The target was a barstar family protein from Bradyrhizobium, or possibly one domain of it. Its binding site spanned two β-strands and the helices and loops around them.

Target sequence: MTSKAALLATLAAQLGLPDYFGNTWDAFEECIRDLSWLPHGPVFVAHADVPLISDVSNAMTYVAILNDAVCKMSRSADHPLSVAFPPQYRDQVMWLLRADHARRT

The starting design was an 88-residue minibinder: SKSVEEIAKEGAKKIKNMSDSDKLNKAVMIALSENPDAIEKAKKAVAKMLELAGFKDKKRLKQIKKGDIPLVKIGKTKGDDLFTLNSQ

The predicted pose of the binder on its target:
């Protein structure tokens, strides 16, 4: 997935996000931390690679939003969230999380 | 590559003594690890695995058998294992 707009459109379609979803990081963050419109049960987001690799700032933001949502939703009985990546990208995903944290401090 | 039946039987043994919530979470993880590129096969494996493991919530099991699991796949994988983000 090579653009923010294409990534967010794909997520919106597959998660059934509301029609007023504005395709912004703030809107996505609010939605992925809620999930209340979905049937009870886990929500799983699996990736073939690390999205938005050509724009590292957006890649950091995306992965950080997902990581924070996993943390929050792990306490939820209704919609626990699992986010997965292929193992060859483990170091890259972990780097993105560390880099996002560093730029916010 | 394991069949839906093989995945379900093996997974059910691993989750048999868990709560319904833990059974569902673990079943999804097992099925996706075995079928990262075949979402519909993974959903079928989850449904059968929960049935064999004695999932108590029959209404939810019926929804899961219809494929009503919110499962998103971004891009196409080559069938390799997946790692998941930890909440730590």
């Amino acid at each position: 997935m090579t653009s923010k707009a294409a990534l967010l459109a794909t997520l919106a379609a597959q998660l059934g996000l509301p029609d007023y979803f504005g395709n912004t990081w703030d809107a996505f963050e609010e939605c992925i931390r809620d999930l209340s419109w979905l049937p009870h049960g886990p929500v799983f987001v699996a990736h073939a690679d690390v999205p938005l690799i050509s724009d590292v700032s957006n890649a950091m933001t995306y992965v950080a939003i997902l990581n924070d949502a996993v943390c929050k939703m792990s306490r939820s009985a209704d919609h626990p969230l699992s986010v997965a990546f292929p193992p060859q990208y483990r170091d890259q995903v972990m780097w993105l999380l560390r880099a996002d944290h560093a730029r916010r401090t | 590559s394991k069949s839906v039946e093989e995945i379900a039987k093996e997974g059910a043994k691993k989750i048999k003594n868990m709560s319904d919530s833990d059974k569902l979470n673990k079943a999804v993880m097992i099925a996706l690890s075995e079928n990262p590129d075949a979402i519909e096969k993974a959903k079928k494996a989850v449904a059968k695995m929960l049935e064999l493991a004695g999932f108590k919530d029959k209404k939810r099991l019926k929804q899961i058998k219809k494929g009503d699991i919110p499962l998103v796949k971004i891009g196409k994988t080559k069938g390799d294992d997946l790692f998941t983000l930890n909440s730590q």

All structures and binding effects described here were predicted by computation, and none was measured in a laboratory.

In the starting complex, the binder strand from P70 to I74 paired through backbone hydrogen bonds with target F44, A46 and A48. The binder's second helix rested on target P42 and F44, while its C-terminal loop ran along target V83 to P87. Each step mutated the best design available at that point, called the parent.

The first step, D68L, was predicted to make the binder bind more tightly. The aspartate, in the loop before the binder strand, had made no lasting contact, and the leucine only grazed target P39. A nonpolar side chain may have suited the neighborhood of that proline better than a charge, although so faint a contact explained little. The variant became the parent.

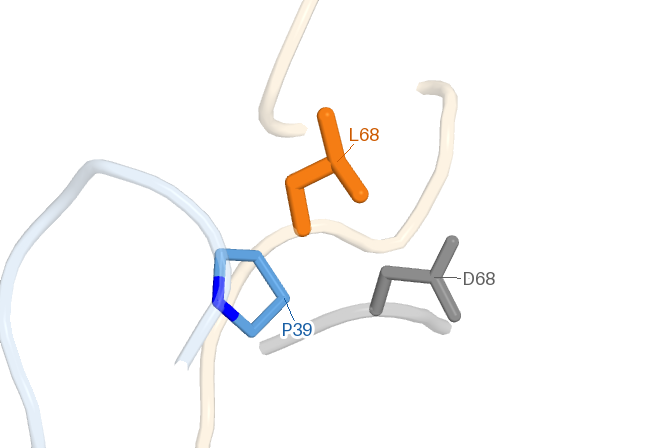
Binder mutation D68L beside target P39, with the old side chain in gray, the new one in orange and the target in blue. In every panel, a dashed line is a polar contact in that particular model; only those that persist from model to model count as bonds in the text.

With V28R, the design was predicted to bind more weakly, and the parent was kept. V28, in the binder's second helix, had rested against the aromatic target residue F44, a natural partner for a small hydrophobic group. The arginine variant could not be placed reliably on the target, so what its long, charged side chain did was unknown.

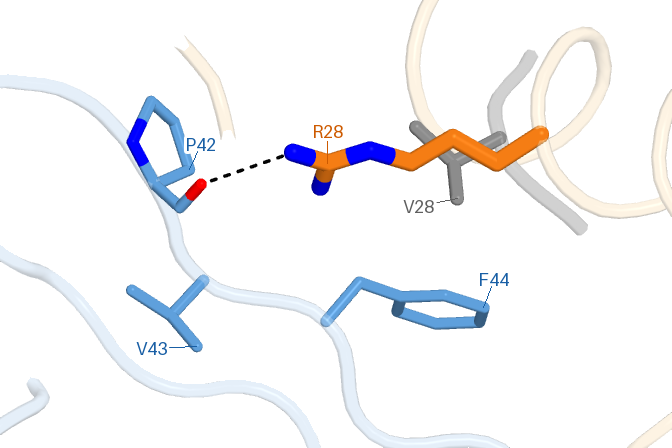
Binder mutation V28R with target P42, V43 and F44.

M29Y, one position along the helix, also gave weaker predicted binding and was set aside. The flexible methionine had lain against target F44 and A84. A rigid ring may have been harder to accommodate in this parent, but there was no dependable model of the complex to confirm it.

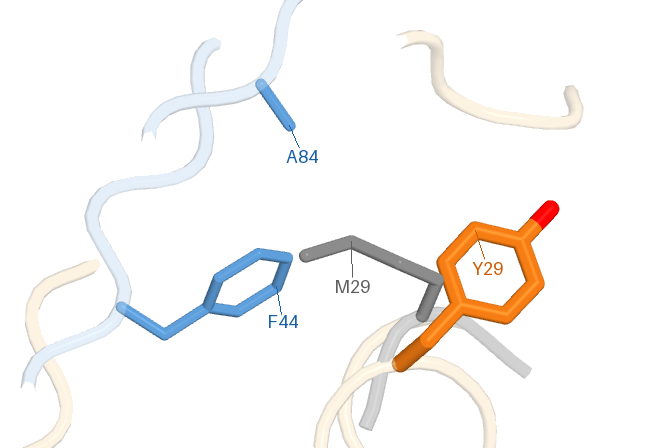
Binder mutation M29Y near target F44 and A84.

The L85G variant was predicted to bind far more weakly and was discarded. In the binder's C-terminal loop, L85 had nestled among target L66, N67, V83 and F85 while its backbone hydrogen-bonded to that of target V83. The variant's placement was uncertain. Glycine has no side chain and makes a backbone more flexible, so it probably both emptied this largely hydrophobic pocket and loosened the loop.

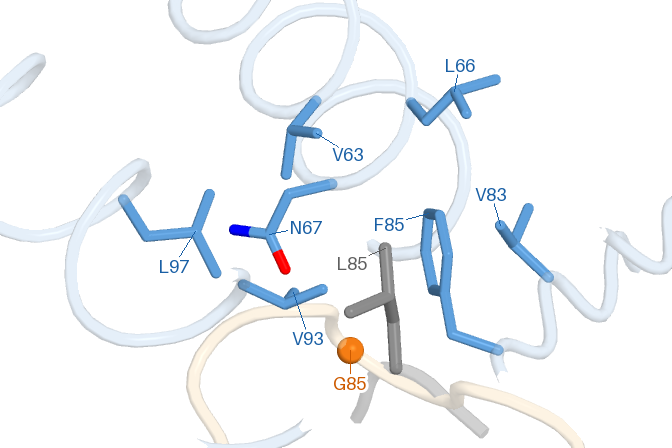
Binder mutation L85G, laid onto the earlier design's pose, with target L66, N67, V83 and F85.

Next came L71F, which weakened predicted binding and was not retained. L71, in the binder strand, had leaned on target F44. Two aromatic rings can pack well together, but only with room to adopt a suitable angle. That room may have been lacking, though the variant gave no clear binding geometry to inspect.

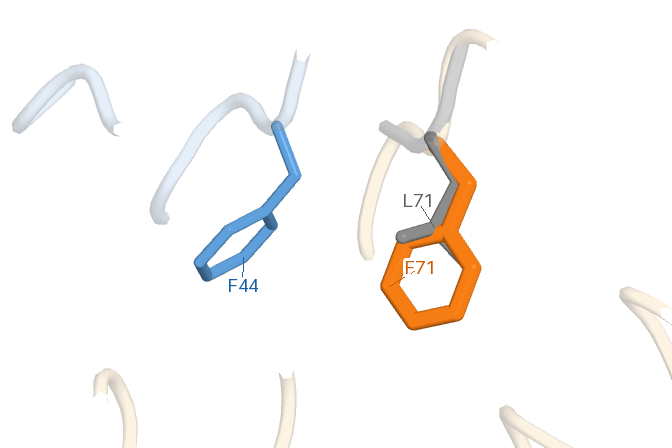
Binder mutation L71F next to target F44.

The combination L68D/V72T/L85F was predicted to bind more weakly than the parent, which stayed in place. It undid the earlier gain near target P39, put a hydroxyl where binder V72 had met target Q14, L15 and V45, and enlarged the side chain in the pocket by target L66. Any of these could have contributed, and no trustworthy complex emerged to distinguish them.

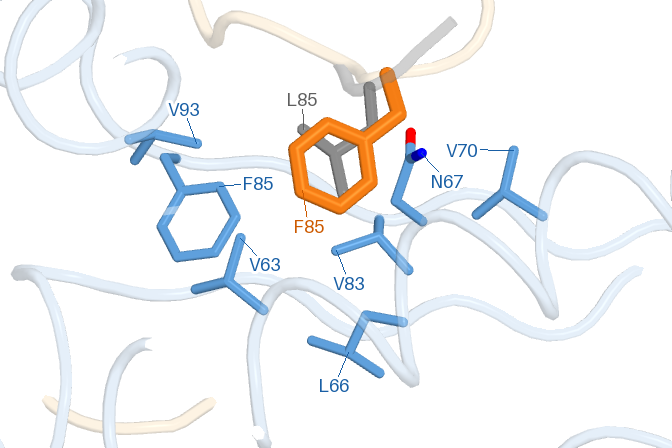
Binder mutation L85F among target L66, N67, V70, V83 and F85.

V28H/K73S/F83W likewise lowered predicted affinity and was dropped. In the parent, V28 had touched target F44, the backbone of K73 had hydrogen-bonded to target Q14, and F83 had sat among target F85, P86, P87, R90 and V93. Tryptophan may have been too bulky for that hollow, but with simultaneous mutations and no settled placement, the cause remained open.

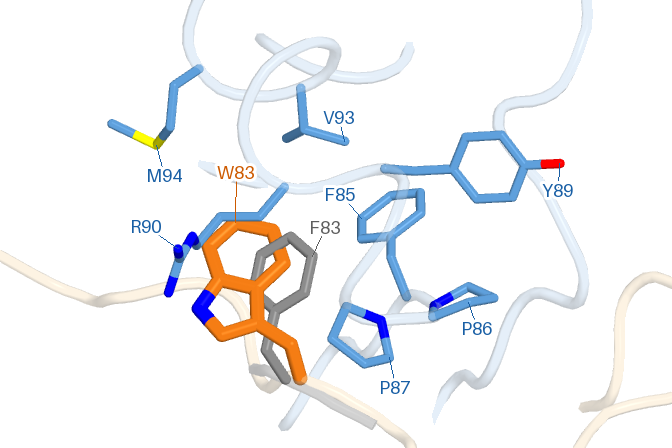
Binder mutation F83W with target F85, P86, P87, R90 and V93.

After L68I, the binder was expected to bind more weakly, so leucine stayed. Leucine had only brushed target P39, and the isoleucine variant could not be positioned with confidence. Since the two residues are similarly hydrophobic, side-chain shape or its effect on the loop may have mattered; the contacts did not explain the difference.

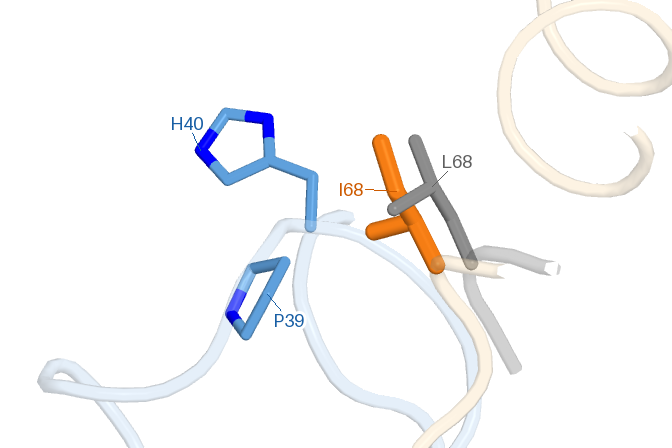
Binder mutation L68I beside target P39 and H40.

The step G75K/F83M/L85F brought a large fall in predicted affinity and was rejected. Binder G75 had lain at the edge of contact with target A48, while binder F83 and L85 had packed against target F85 and its neighbors. No reliable complex was obtained. Reshaping both hydrophobic side chains could have spoiled their fit, or the loop after the strand could have needed the flexibility of glycine.

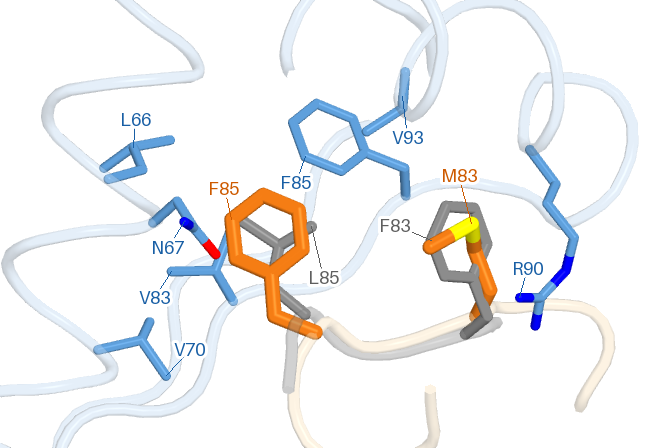
Binder mutations L85F and F83M with target L66, V83, F85, R90 and V93.

The variant M29Y/I69L/P70T was predicted to bind far more tightly and became the parent. At the start of the binder strand, T70 kept proline's contacts with target L38 and V43 and its backbone bond to target F44, and added a backbone hydrogen bond to target P42. Proline lacks an amide hydrogen, so replacing it plausibly let the strand pairing extend. Binder residue 69 shifted from target F44 to P42, and Y29 gave up methionine's packing for glancing contacts with target A46, H47, F85 and P86.

Elsewhere, binder N25 reached target F44 and binder R60 reached target P42 and P80, while binder L71 and L82 lost packing contacts. M29Y alone had been unfavorable, which suggested that its companions mattered, but no single mutation could be credited.

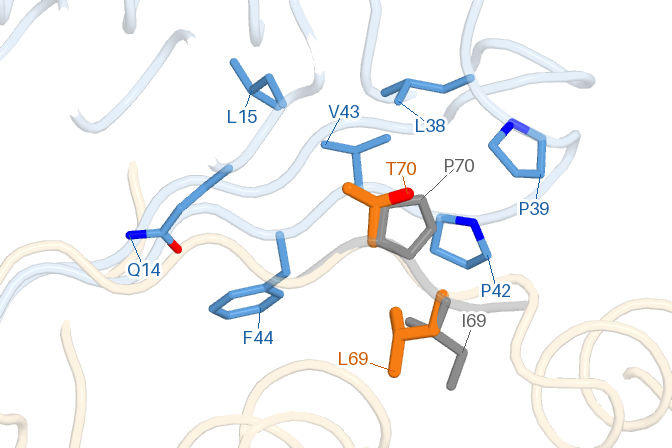
Binder mutations P70T and I69L with target L38, P42, V43 and F44.

V28R was then made in this parent, and the result was predicted to bind much more tightly. Arginine packed against target F44 as valine had, presumably through the nonpolar part of its side chain. Binder Y29 now settled onto target F44 and A84, and binder L32 met target F44 as N25 left it, suggesting that the helix had become better seated. The mutation was carried forward. Its opposite effect in the earlier parent showed how much a substitution can depend on the surrounding sequence.

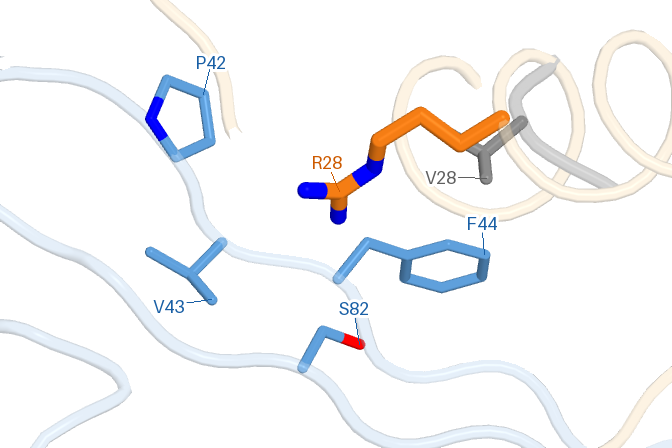
Binder mutation V28R with target P42, V43, F44 and S82.

Y29F left predicted binding essentially unchanged, and tyrosine was retained. Both rings lay against target F44, A46 and A84. The aromatic ring therefore seemed to supply what this position offered, with little help from the hydroxyl.

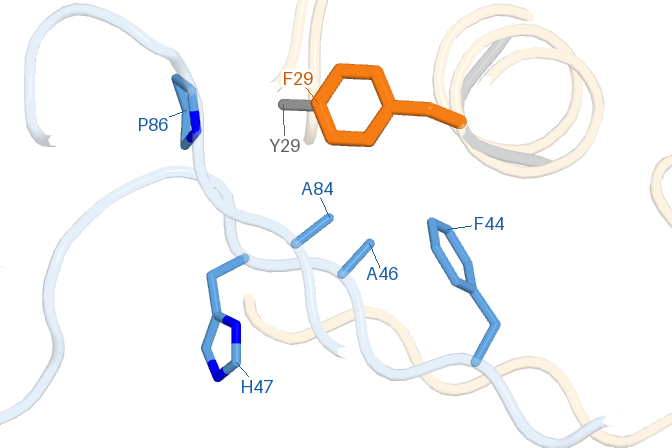
Binder mutation Y29F near target F44, A46 and A84.

The R28T variant was predicted to bind more weakly and was not adopted. Threonine still touched target F44, now joined by binder N25, and binder Y29 gained a hydrogen bond to the backbone of target H47. However, binder Q63 lost its hold on target H40 and G41, and binder L71 left target F44. Like valine, threonine is short and β-branched, a shape that may have seated this helix less well.

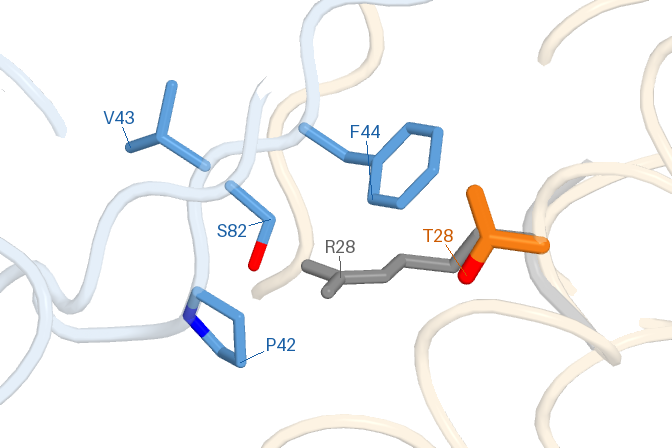
Binder mutation R28T beside target P42, V43, F44 and S82.

With R28I/R60V/D81N, predicted binding became far weaker, and the parent stood. Binder I28 still met target F44, and N81 preserved aspartate's contact with target P87. In the binder's fourth helix, however, R60 had reached target P42 and P80, whereas the shorter valine only skimmed P42. Binder Y29 also came away from target F44 and A46, and binder N25 lost its hydrogen bond to target S82. New contacts from binder L68 and L82 apparently did not compensate, though the loss could not be assigned to one mutation.

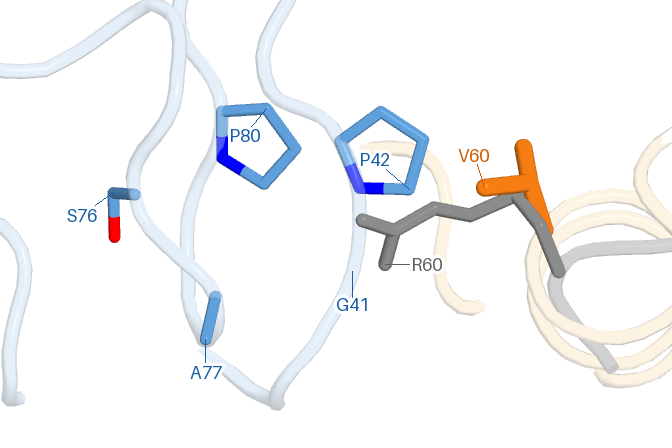
Binder mutation R60V with target G41, P42 and P80.

R28K/V72T/I74A yielded a design predicted to bind much more weakly, which was discarded. In the parent, R28 had lain on target F44, V72 on target Q14, L15 and V45, and I74 on target L7, L11 and H47. The variant had no well-defined position on the target. Lysine preserved the charge, whereas the strand mutations removed hydrophobic surface facing the target leucines, a plausible cause that was not tested separately.

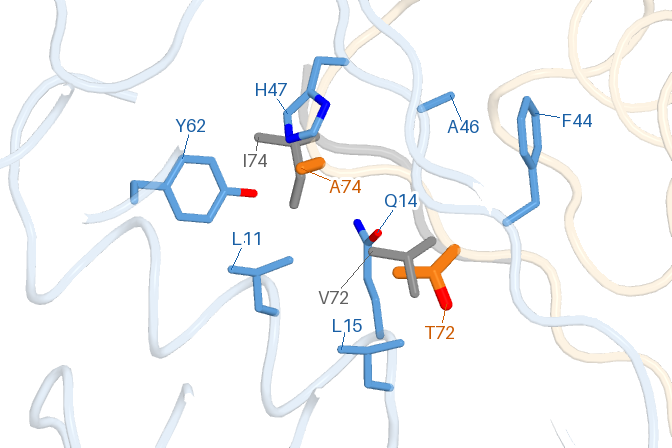
Binder mutations I74A and V72T with target L11, Q14, L15 and H47.

For Y29R/F83N/Q88E, the prediction was far weaker binding, so the parent remained. Binder R29 kept only target F44 among tyrosine's partners. N83 lost both phenylalanine's backbone bond to target F85 and its packing against target F85, P87, R90 and V93. At the binder's terminus, E88 lost glutamine's faint contact with target R75, and contacts from binder R60 and Q63 disappeared too. Vacating the hollow around target V93 probably contributed, although its share was unknown.

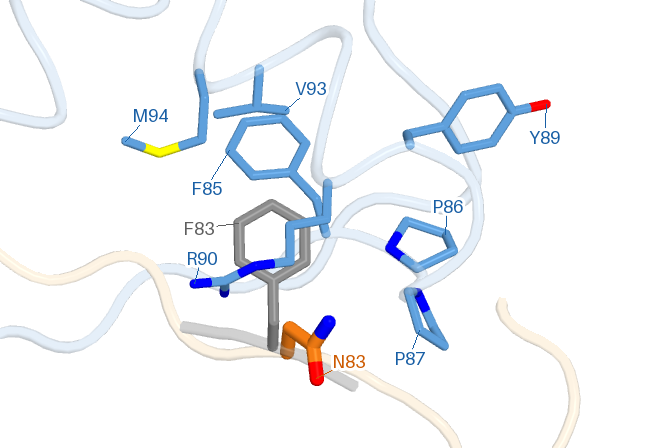
Binder mutation F83N among target F85, P87, R90 and V93.

The R28N variant was predicted to bind about as tightly as the parent, which kept its arginine. Asparagine also packed against target F44, and binder N25 joined it there. Neither positive charge nor length thus appeared essential. Arginine and asparagine are both polar and lack the β-branch of valine and threonine, which may explain why they fared better in this setting.

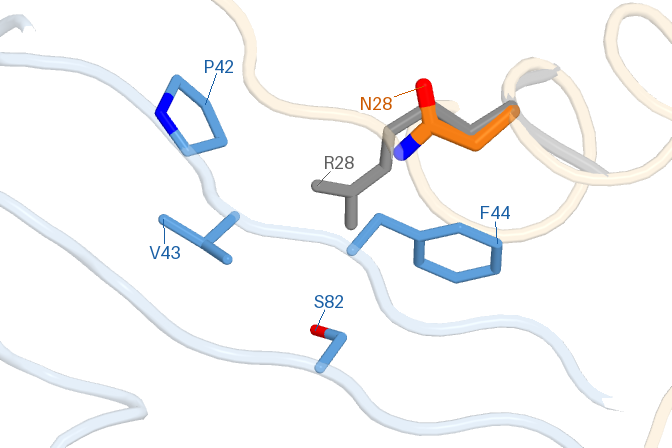
Binder mutation R28N near target P42, V43, F44 and S82.

D81V/L85A/Q88V sharply reduced predicted affinity and was not kept. Binder V81 lost aspartate's contact with target P87, while V88 gained packing against target M94 and a backbone hydrogen bond to target N67. Binder A85 retained the backbone bond to target V83 but none of leucine's packing, and binder Q63, I74 and T77 also lost contacts. The effects were not separable, but the result agreed with L85G in suggesting that this pocket needed filling.

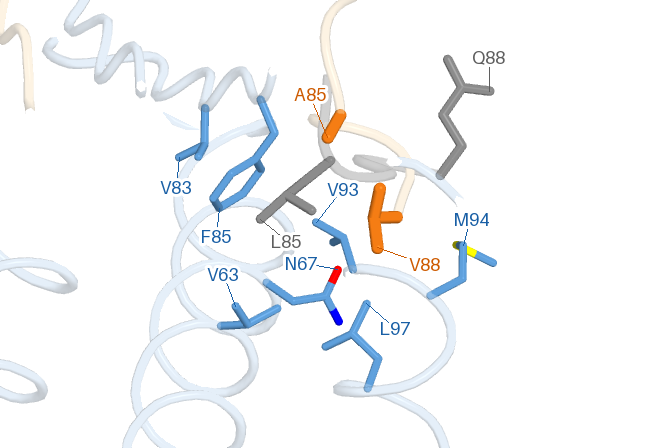
Binder mutations L85A and Q88V with target N67, V83, F85 and M94.

The best design overall carried V28R/M29Y/D68L/I69L/P70T and was predicted to bind far more tightly than the starting design.

Final sequence: SKSVEEIAKEGAKKIKNMSDSDKLNKARYIALSENPDAIEKAKKAVAKMLELAGFKDKKRLKQIKKGLLTLVKIGKTKGDDLFTLNSQ

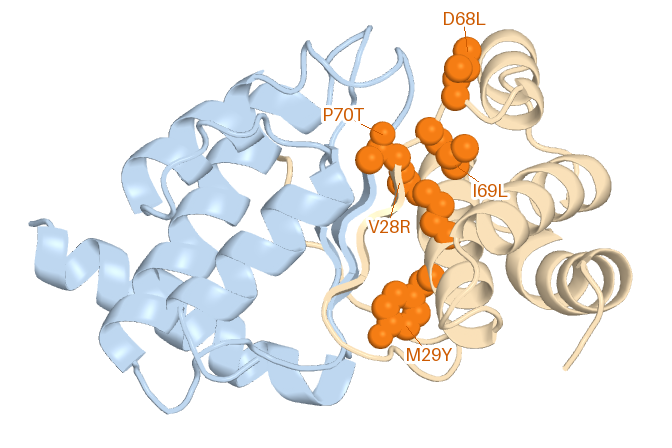
The whole final complex, with the target in pale blue, the binder in pale orange and the side chains that differ from the start as orange spheres.

Taken together, the predictions favored a binder strand paired with the target backbone from P42 to A48. Its best form had threonine, with a free backbone amide, at binder position 70, introduced alongside L69, and hydrophobic L71, V72 and I74. Leucine was preferred to phenylalanine at 71, and to aspartate or isoleucine at 68. Over target F44, once L69 and T70 were present, the predictions favored arginine or asparagine above valine or threonine at binder position 28, and accepted either tyrosine or phenylalanine at 29. The long side chain of binder R60 extended the interface to target P42 and P80.

In the binder's C-terminal loop, the predictions favored leucine at 85 for the pocket by target L66, and phenylalanine at 83 for the hollow by target P87 and V93. The clearest change to avoid was removing the side chain at binder position 85. Variants that shortened binder residues 60 or 74, made 72 polar, or otherwise replaced 83 or 85 were also predicted to bind more weakly, although each of those mutations was seen only in combination with others.